# Swapping side chains on a minibinder against a bacterial Ada metal-binding domain

The target was a bacterial Ada DNA repair metal-binding domain-containing protein, possibly just one domain of it: MELLRSDGARWNAMVNKRLDGLDPFVIAVRTTGIYCRVGCPARTPHRENIVFMDSAGQAREAGFRACKRCRPDAGDLSPWRSARDR

The starting design was an 85-residue minibinder: MSAREIIKELIKSLDEDERYFWQTFVEEFKEASDEEKELVAEEALEFLKDDFADEDEEARRLFKETSKDELINVVKDILEEEAAQ

A model of the two together, with the target as the first chain:
């Protein structure tokens, strides 16, 4: 089980929409059953509904499905970028 | 068939899960400044492209043969209409 301070760093990275030196991770949301990449443009869920996971594979195995806005199952897990930012 | 008519048919065909994501664009559009509205429409267009790229030949042809700026304007108009409801 991940340490609380590790979840705090991941929370800050999620809010800031940047990895800030952390390894890539996904954000699984219990209430929707959806997992996202850092920077997803969808609304930030309440903290108690979030499970941080190390990979898209881990999230899929836990029964979460990929977000269709940020597509965390496509390519690497770099933070989401809008079409304009490319 | 017009670009608008094709895109509206795609939006009508969204299943419950896909419609959840579409509604997030509508809500973002309501909150967006005028400058931001074009960005929201561009991202909504990319969502539709990703969702229908391999499954709807008419949509694939539209996305290939119509300029990105025209498609963004079509989606923006549709979002404006939905946001007003």
């Amino acid at each position: 089980m991940e340490l609380l301070r590790s979840d705090g760093a991941r929370w800050n990275a999620m809010v800031n929409k940047r990895l800030d030196g952390l390894d890539p991770f996904v954000i699984a949301v219990r209430t929707t059953g959806i997992y996202c990449r850092v920077g997803c443009p969808a609304r930030t869920p309440h903290r108690e509904n979030i499970v941080f996971m190390d990979s898209a594979g881990q999230a899929r195995e836990a029964g979460f499905r990929a977000c269709k806005r940020c597509r965390p199952d496509a390519g690497d897990l770099s933070p989401w970028r809008s079409a304009r930012d490319r | 068939m017009s670009a608008r008519e094709i895109i509206k048919e795609l939006i009508k065909s969204l299943d419950e899960d896909e419609r959840y994501f579409w509604q997030t664009f509508v809500e973002e559009f309501k909150e967006a400044s005028d400058e931001e509205k074009e960005l929201v429409a561009e991202e909504a267009l990319e969502f539709l492209k990703d969702d229908f790229a391999d499954e709807d030949e008419e949509a694939r042809r539209l996305f290939k043969e119509t300029s990105k700026d025209e498609l963004i304007n079509v989606v923006k108009d549709i979002l404006e209409e939905e946001a007003a409801q």

The binder faced the site with its second and third helices. It met a basic stretch of the target at R65, K68 and R69, a hydrophobic foothold at I34, and the segment from W80 to R84. Every structure and outcome here is a prediction, with no affinity measurements behind it.

## F25→I, E38→N and E43→L

The mutant combining F25→I, E38→N and E43→L was computed to be strongly unfavorable. Binder F25 had rested against target R69, and E43 against target W80 and S82, while E38 had no lasting partner. No reliable pose remained, and the blame could not be assigned to one swap.

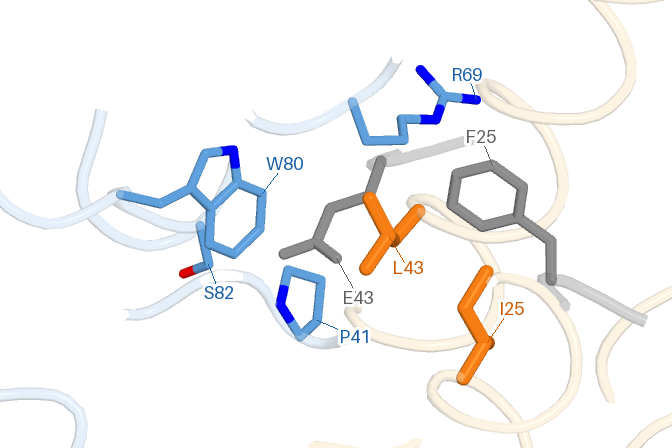
E43→L and F25→I near target P41, R69, W80 and S82, with old side chains gray, new ones orange and target residues blue. The close-ups each come from a single predicted structure, whose polar contacts are dashed; the text follows the consensus of the predictions, so the two can differ.

## D51→W

On its own, D51→W was computed to be highly unfavorable. The aspartate had formed a salt bridge with target K68, and with tryptophan the binder could not be placed reliably. Losing the charge, adding a bulky ring, or both could account for that.

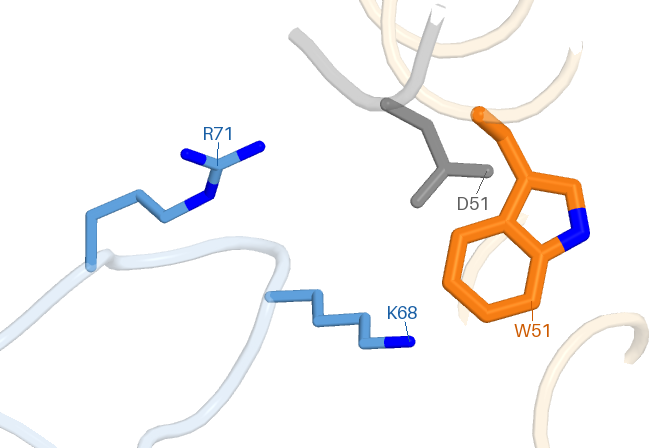
D51→W beside target K68 and R71.

## D17→N, F21→E and E27→D

Together, D17→N, F21→E and E27→D were computed to be favorable, and this mutant became the best design so far. Binder F21 had lain across target I34, C67, K68 and R69. The glutamate kept the last three and paired with target R65, formerly the partner of D17, while N17 settled against I34. Position 27 stayed off the interface.

The pose shifted too. Binder E28 reached target S82 and hydrogen-bonded to the A83 backbone, and the backbone of binder E31 bonded to target R84. Binder L39, E42 and E43 lost their respective contacts with target R84, A83 and W80. Glutamate plausibly suited these basic surroundings, although no swap was isolated.

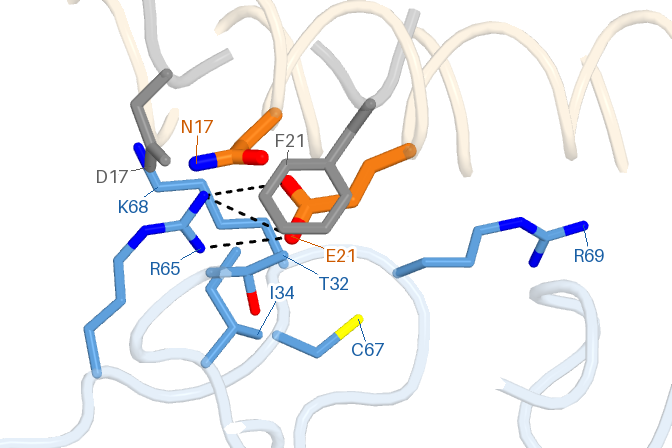
F21→E and D17→N among target T32, I34, R65, C67, K68 and R69.

## E21→D and E36→I

Pairing E21→D with E36→I was computed to be very unfavorable, leaving no dependable pose. The first swap shortened the side chain spanning target R65 and C67 to R69. The second removed an acid that had touched target A83 and formed a salt bridge with R84. Either could have mattered.

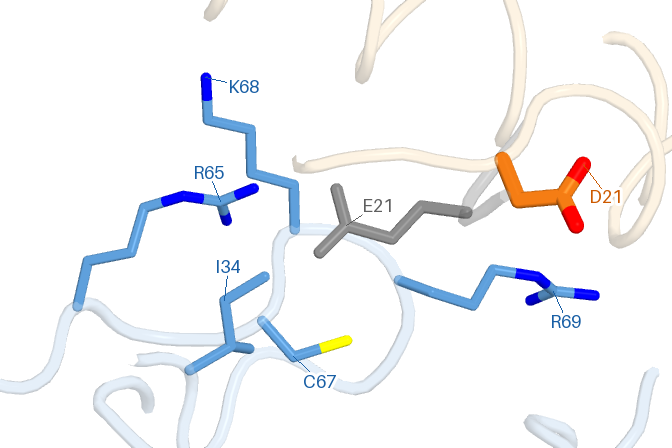
E21→D laid onto the earlier design's pose, with target I34, R65, C67, K68 and R69.

## E31→P, F47→Y and D50→E

The mutant carrying E31→P, F47→Y and D50→E was computed to be strongly unfavorable. Binder E31 had bonded through its backbone to target R84, F47 had leaned on K68, and D50 had paired with R71. Proline may have distorted the second helix, but the mutant gave no trustworthy complex in which to check.

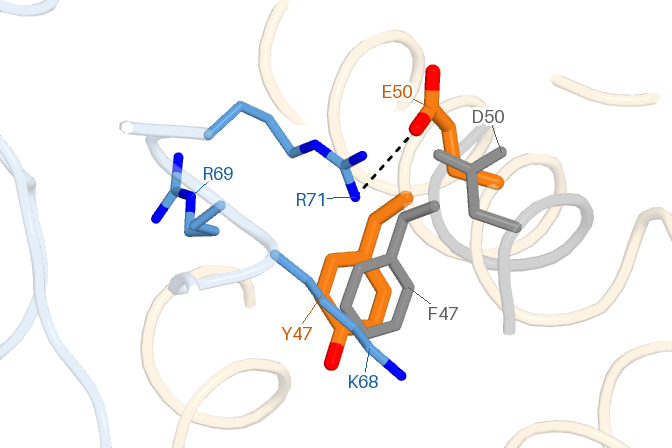
F47→Y and D50→E near target K68, R69 and R71.

## N17→D, E28→S and E46→P

A heavily unfavorable result was computed for N17→D with E28→S and E46→P, and the pose became uncertain. Binder N17 had touched target I34, and E46 had only grazed R71. Serine could not replace the salt bridge from E28 to target R69, and proline risked kinking the third helix. Those two looked likelier causes than D17, which the starting design had accommodated.

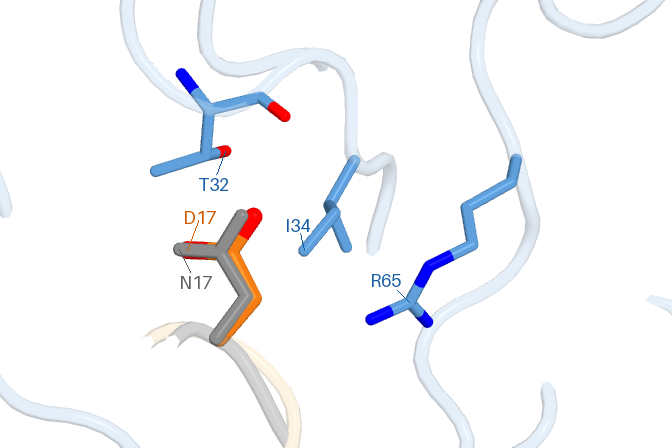
N17→D laid onto the earlier design's pose, with target T32, I34 and R65.

## E18→Y and F25→D

E18→Y and F25→D were jointly computed to be very unfavorable. One gave up a salt bridge to target K68, and the other removed the ring lying against target R69. An aspartate might have been expected to suit that arginine, yet no convincing binding mode emerged.

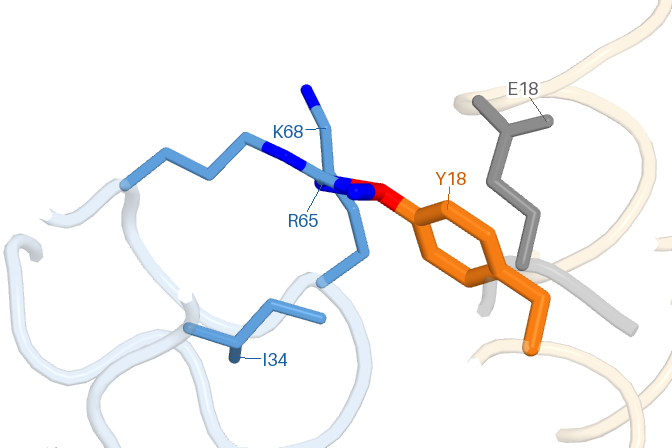
E18→Y beside target I34, R65 and K68.

## E21→D

Made alone, E21→D was computed to be strongly unfavorable, again without a reliable pose. The earlier double mutant therefore had not needed E36→I to fail. The charge was unchanged, so the extra methylene of glutamate probably mattered for lying along target C67, K68 and R69 and reaching R65. Aspartate is also the poorer helix former.

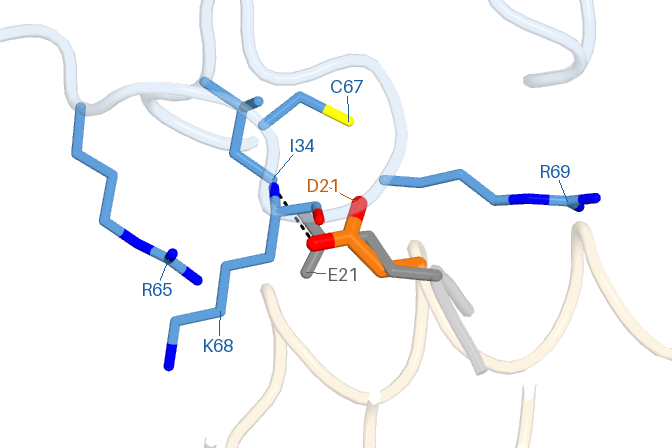
E21→D with target I34, R65, C67, K68 and R69.

## E28→Y and E31→K

The combination of E28→Y and E31→K was computed to be highly unfavorable. Binder E28 had linked target R69 to S82 and the A83 backbone, and tyrosine lacked its charge. Lysine could in principle keep the backbone bond to target R84, but brought positive charge near that arginine. With no credible pose, both explanations remained inferences.

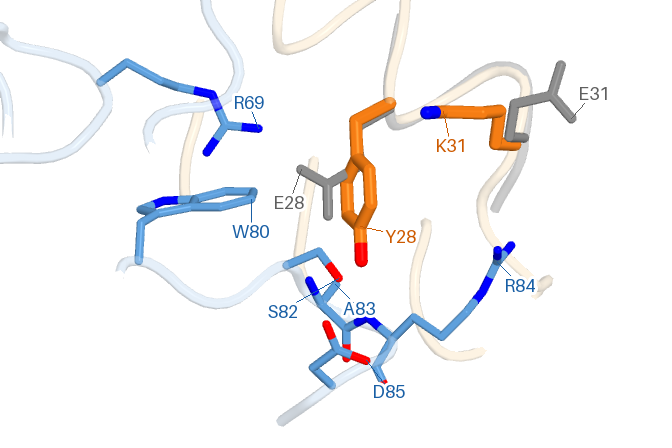
E28→Y and E31→K laid onto the earlier design's pose, with target R69, W80, S82, A83, R84 and D85.

## E28→M, L39→T and E46→Q

Combining E28→M, L39→T and E46→Q was computed to be very unfavorable, and the binder lost its defined placement. Binder L39 had sat against target A83, and E46 had brushed R71. Methionine offered the reach of E28 without the carboxylate that paired with target R69. Small, aromatic and flexible replacements had now all fared badly there, though always alongside other swaps.

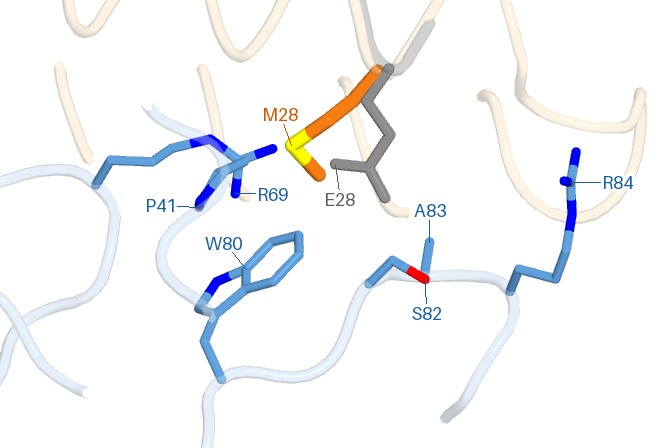
E28→M laid onto the earlier design's pose, with target P41, R69, W80, S82, A83 and R84.

## Y20→W and V40→R

For Y20→W with V40→R, the computed effect was strongly unfavorable. Binder Y20 had only skimmed target A42 and R43, and V40 had scarcely met A83, so the old contacts did not explain the loss of a reliable pose. Added bulk, or another positive charge facing a basic target, may have been responsible.

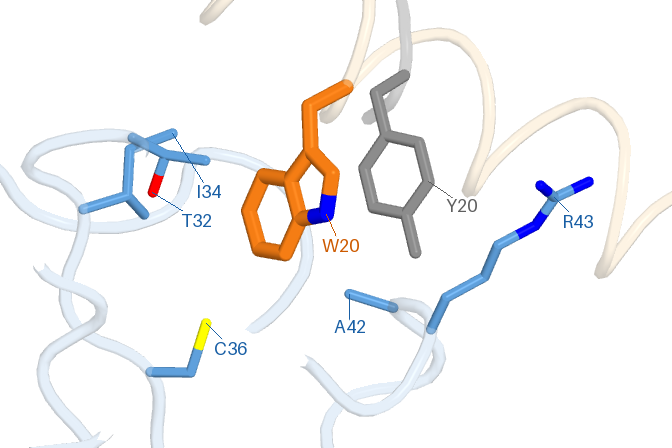
Y20→W near target T32, I34, C36, A42 and R43.

## E18→D

Shortening an acid with E18→D was computed to be unfavorable, though less severely than the preceding mutants. D18 kept the salt bridge to target K68 and added one to R65, while binder E21 lost its own to R65. The arginine seemed simply to have changed partners, so the new bridge was not necessarily a gain.

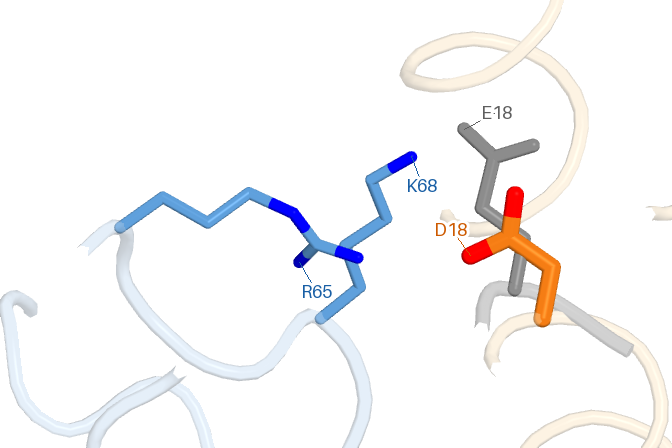
E18→D beside target R65 and K68.

## Y20→L and D50→E

Y20→L together with D50→E was computed to be favorable, and both were carried into the best design so far. Leucine gave up the tyrosine's faint contact with target A42 and R43, while E50 preserved the salt bridge to target R71. The longer acid may have reached it more comfortably, but the contacts did not show which swap helped. D50→E was at least tolerable here, turning suspicion toward its earlier companions, E31→P and F47→Y.

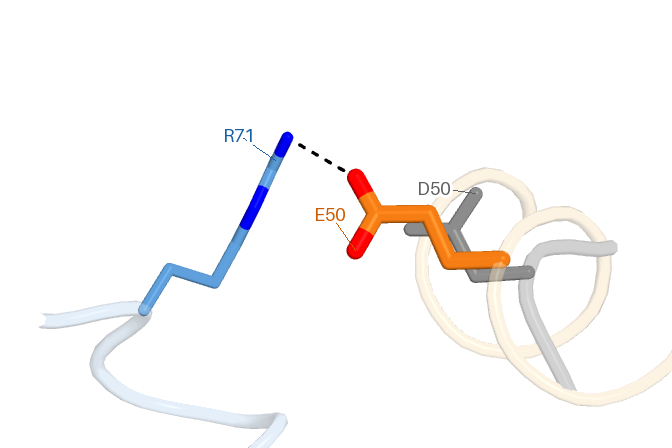
D50→E beside target R71.

## T24→V and E36→F

The mutant with T24→V and E36→F was computed to be heavily unfavorable and could not be positioned with confidence. Binder T24 had nestled among target P41, A42 and R69, hydrogen-bonding to the arginine. Valine kept its shape but lacked the hydroxyl, while phenylalanine at 36 abolished the salt bridge to target R84. Either polar loss might have sufficed.

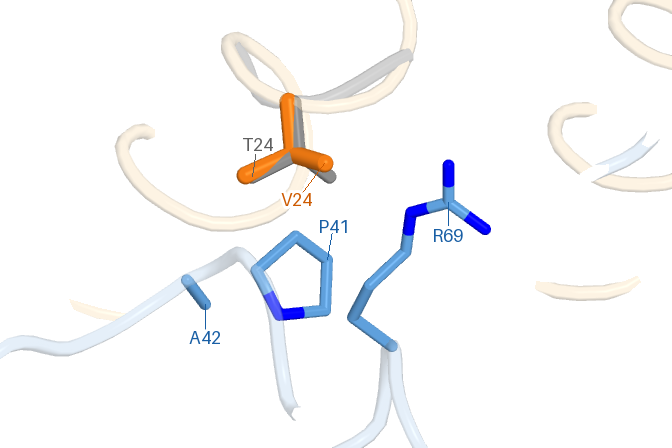
T24→V laid onto the earlier design's pose, with target P41, A42 and R69.

## S33→P

The single swap S33→P was computed to be very unfavorable. This binder loop residue had made only glancing contact with target R84, too little to explain why the pose became unreliable. Proline may have altered the turn between the helices that presented binder E31 and E36 to that arginine.

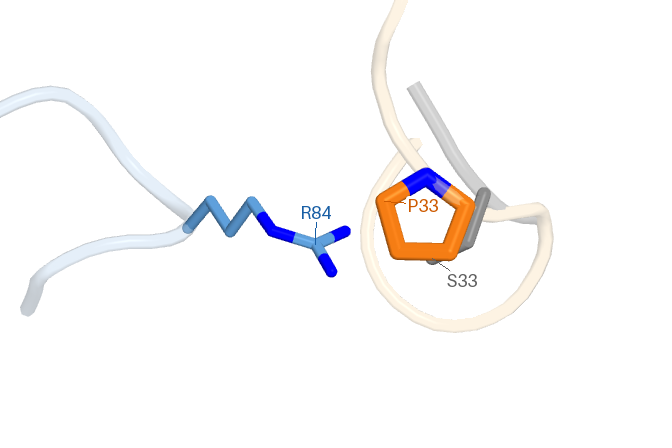
S33→P near target R84.

## F25→M

By itself, F25→M was computed to be strongly unfavorable, with no well-defined complex. Methionine kept the hydrophobic character but lost the flat ring against target R69. Aromatic faces often pair well with arginine, and a need for that ring would also fit the earlier mutants containing isoleucine or aspartate here.

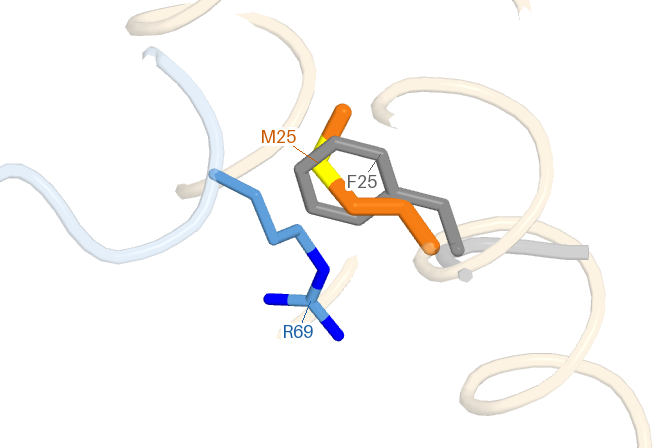
F25→M beside target R69.

## T24→S

T24→S was computed to be strongly favorable and gave the new best design so far. Serine retained the contacts with target P41, A42 and R69, including the hydrogen bond to R69, and added a backbone hydrogen bond to that arginine. Binder E28 also gained contact with target W80. Dropping the methyl while keeping the hydroxyl, which valine had lacked, probably let the helix sit more snugly.

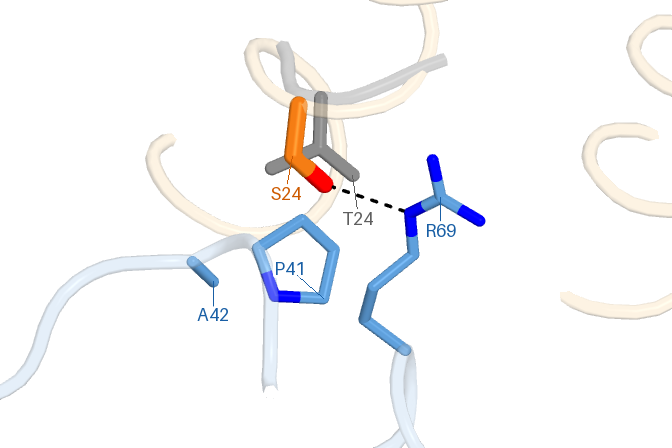
T24→S among target P41, A42 and R69.

## E21→F and E50→D

Restoring two starting residues with E21→F and E50→D was computed to be highly unfavorable, and no reliable pose survived. Binder E21 had lain along target C67, K68 and R69, and E50 had paired with R71. Since D50 had already served in the shifted pose, the ring was the likelier misfit, although the swaps were not separated.

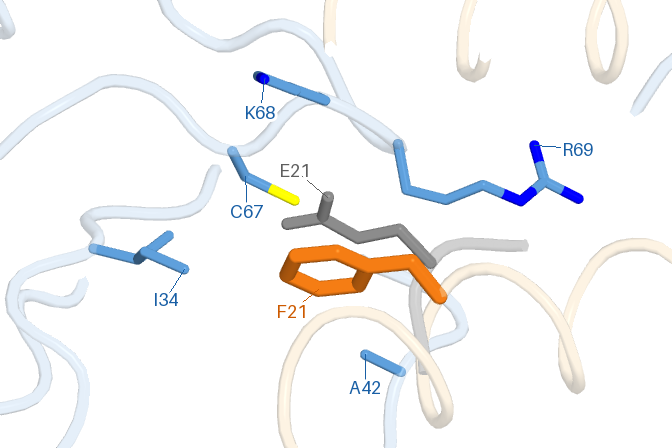
E21→F with target I34, A42, C67, K68 and R69.

## The resulting design

The best design overall carried D17→N, Y20→L, F21→E, T24→S, E27→D and D50→E: MSAREIIKELIKSLDENERLEWQSFVDEFKEASDEEKELVAEEALEFLKEDFADEDEEARRLFKETSKDELINVVKDILEEEAAQ

It was computed to be far more favorable than the start, with a confidently predicted interface.

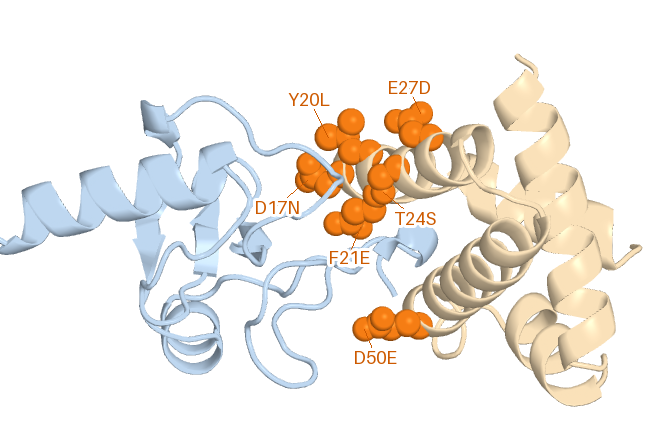
The whole final complex, with the target pale blue, the binder pale orange and side chains that differ from the start as orange spheres.

## What this target wants from a binder

The predictions favored a binder that surrounded target R69 with a small hydroxyl side chain at 24, an aromatic ring at 25 and a glutamate at 28 that also reached target W80, S82 and A83. Beside them, glutamate at binder position 21 lay along target C67 to R69, and N17 touched target T32 and I34.

Acids met the other basic residues: binder E18 and D51 paired with target K68, E50 with R71, E36 with R84, and E43 with R86. Binder F47 lay against K68, and L39 against A83 and R86. Length counted as well as charge, with glutamate preferred over aspartate at 18 and 21.

Single swaps argued against shortening those two acids, or placing tryptophan at 51, methionine at 25 or proline at 33. Less directly, the predictions discouraged neutralizing E28 or E36, adding positive charge near the site, and putting proline in the binding helices.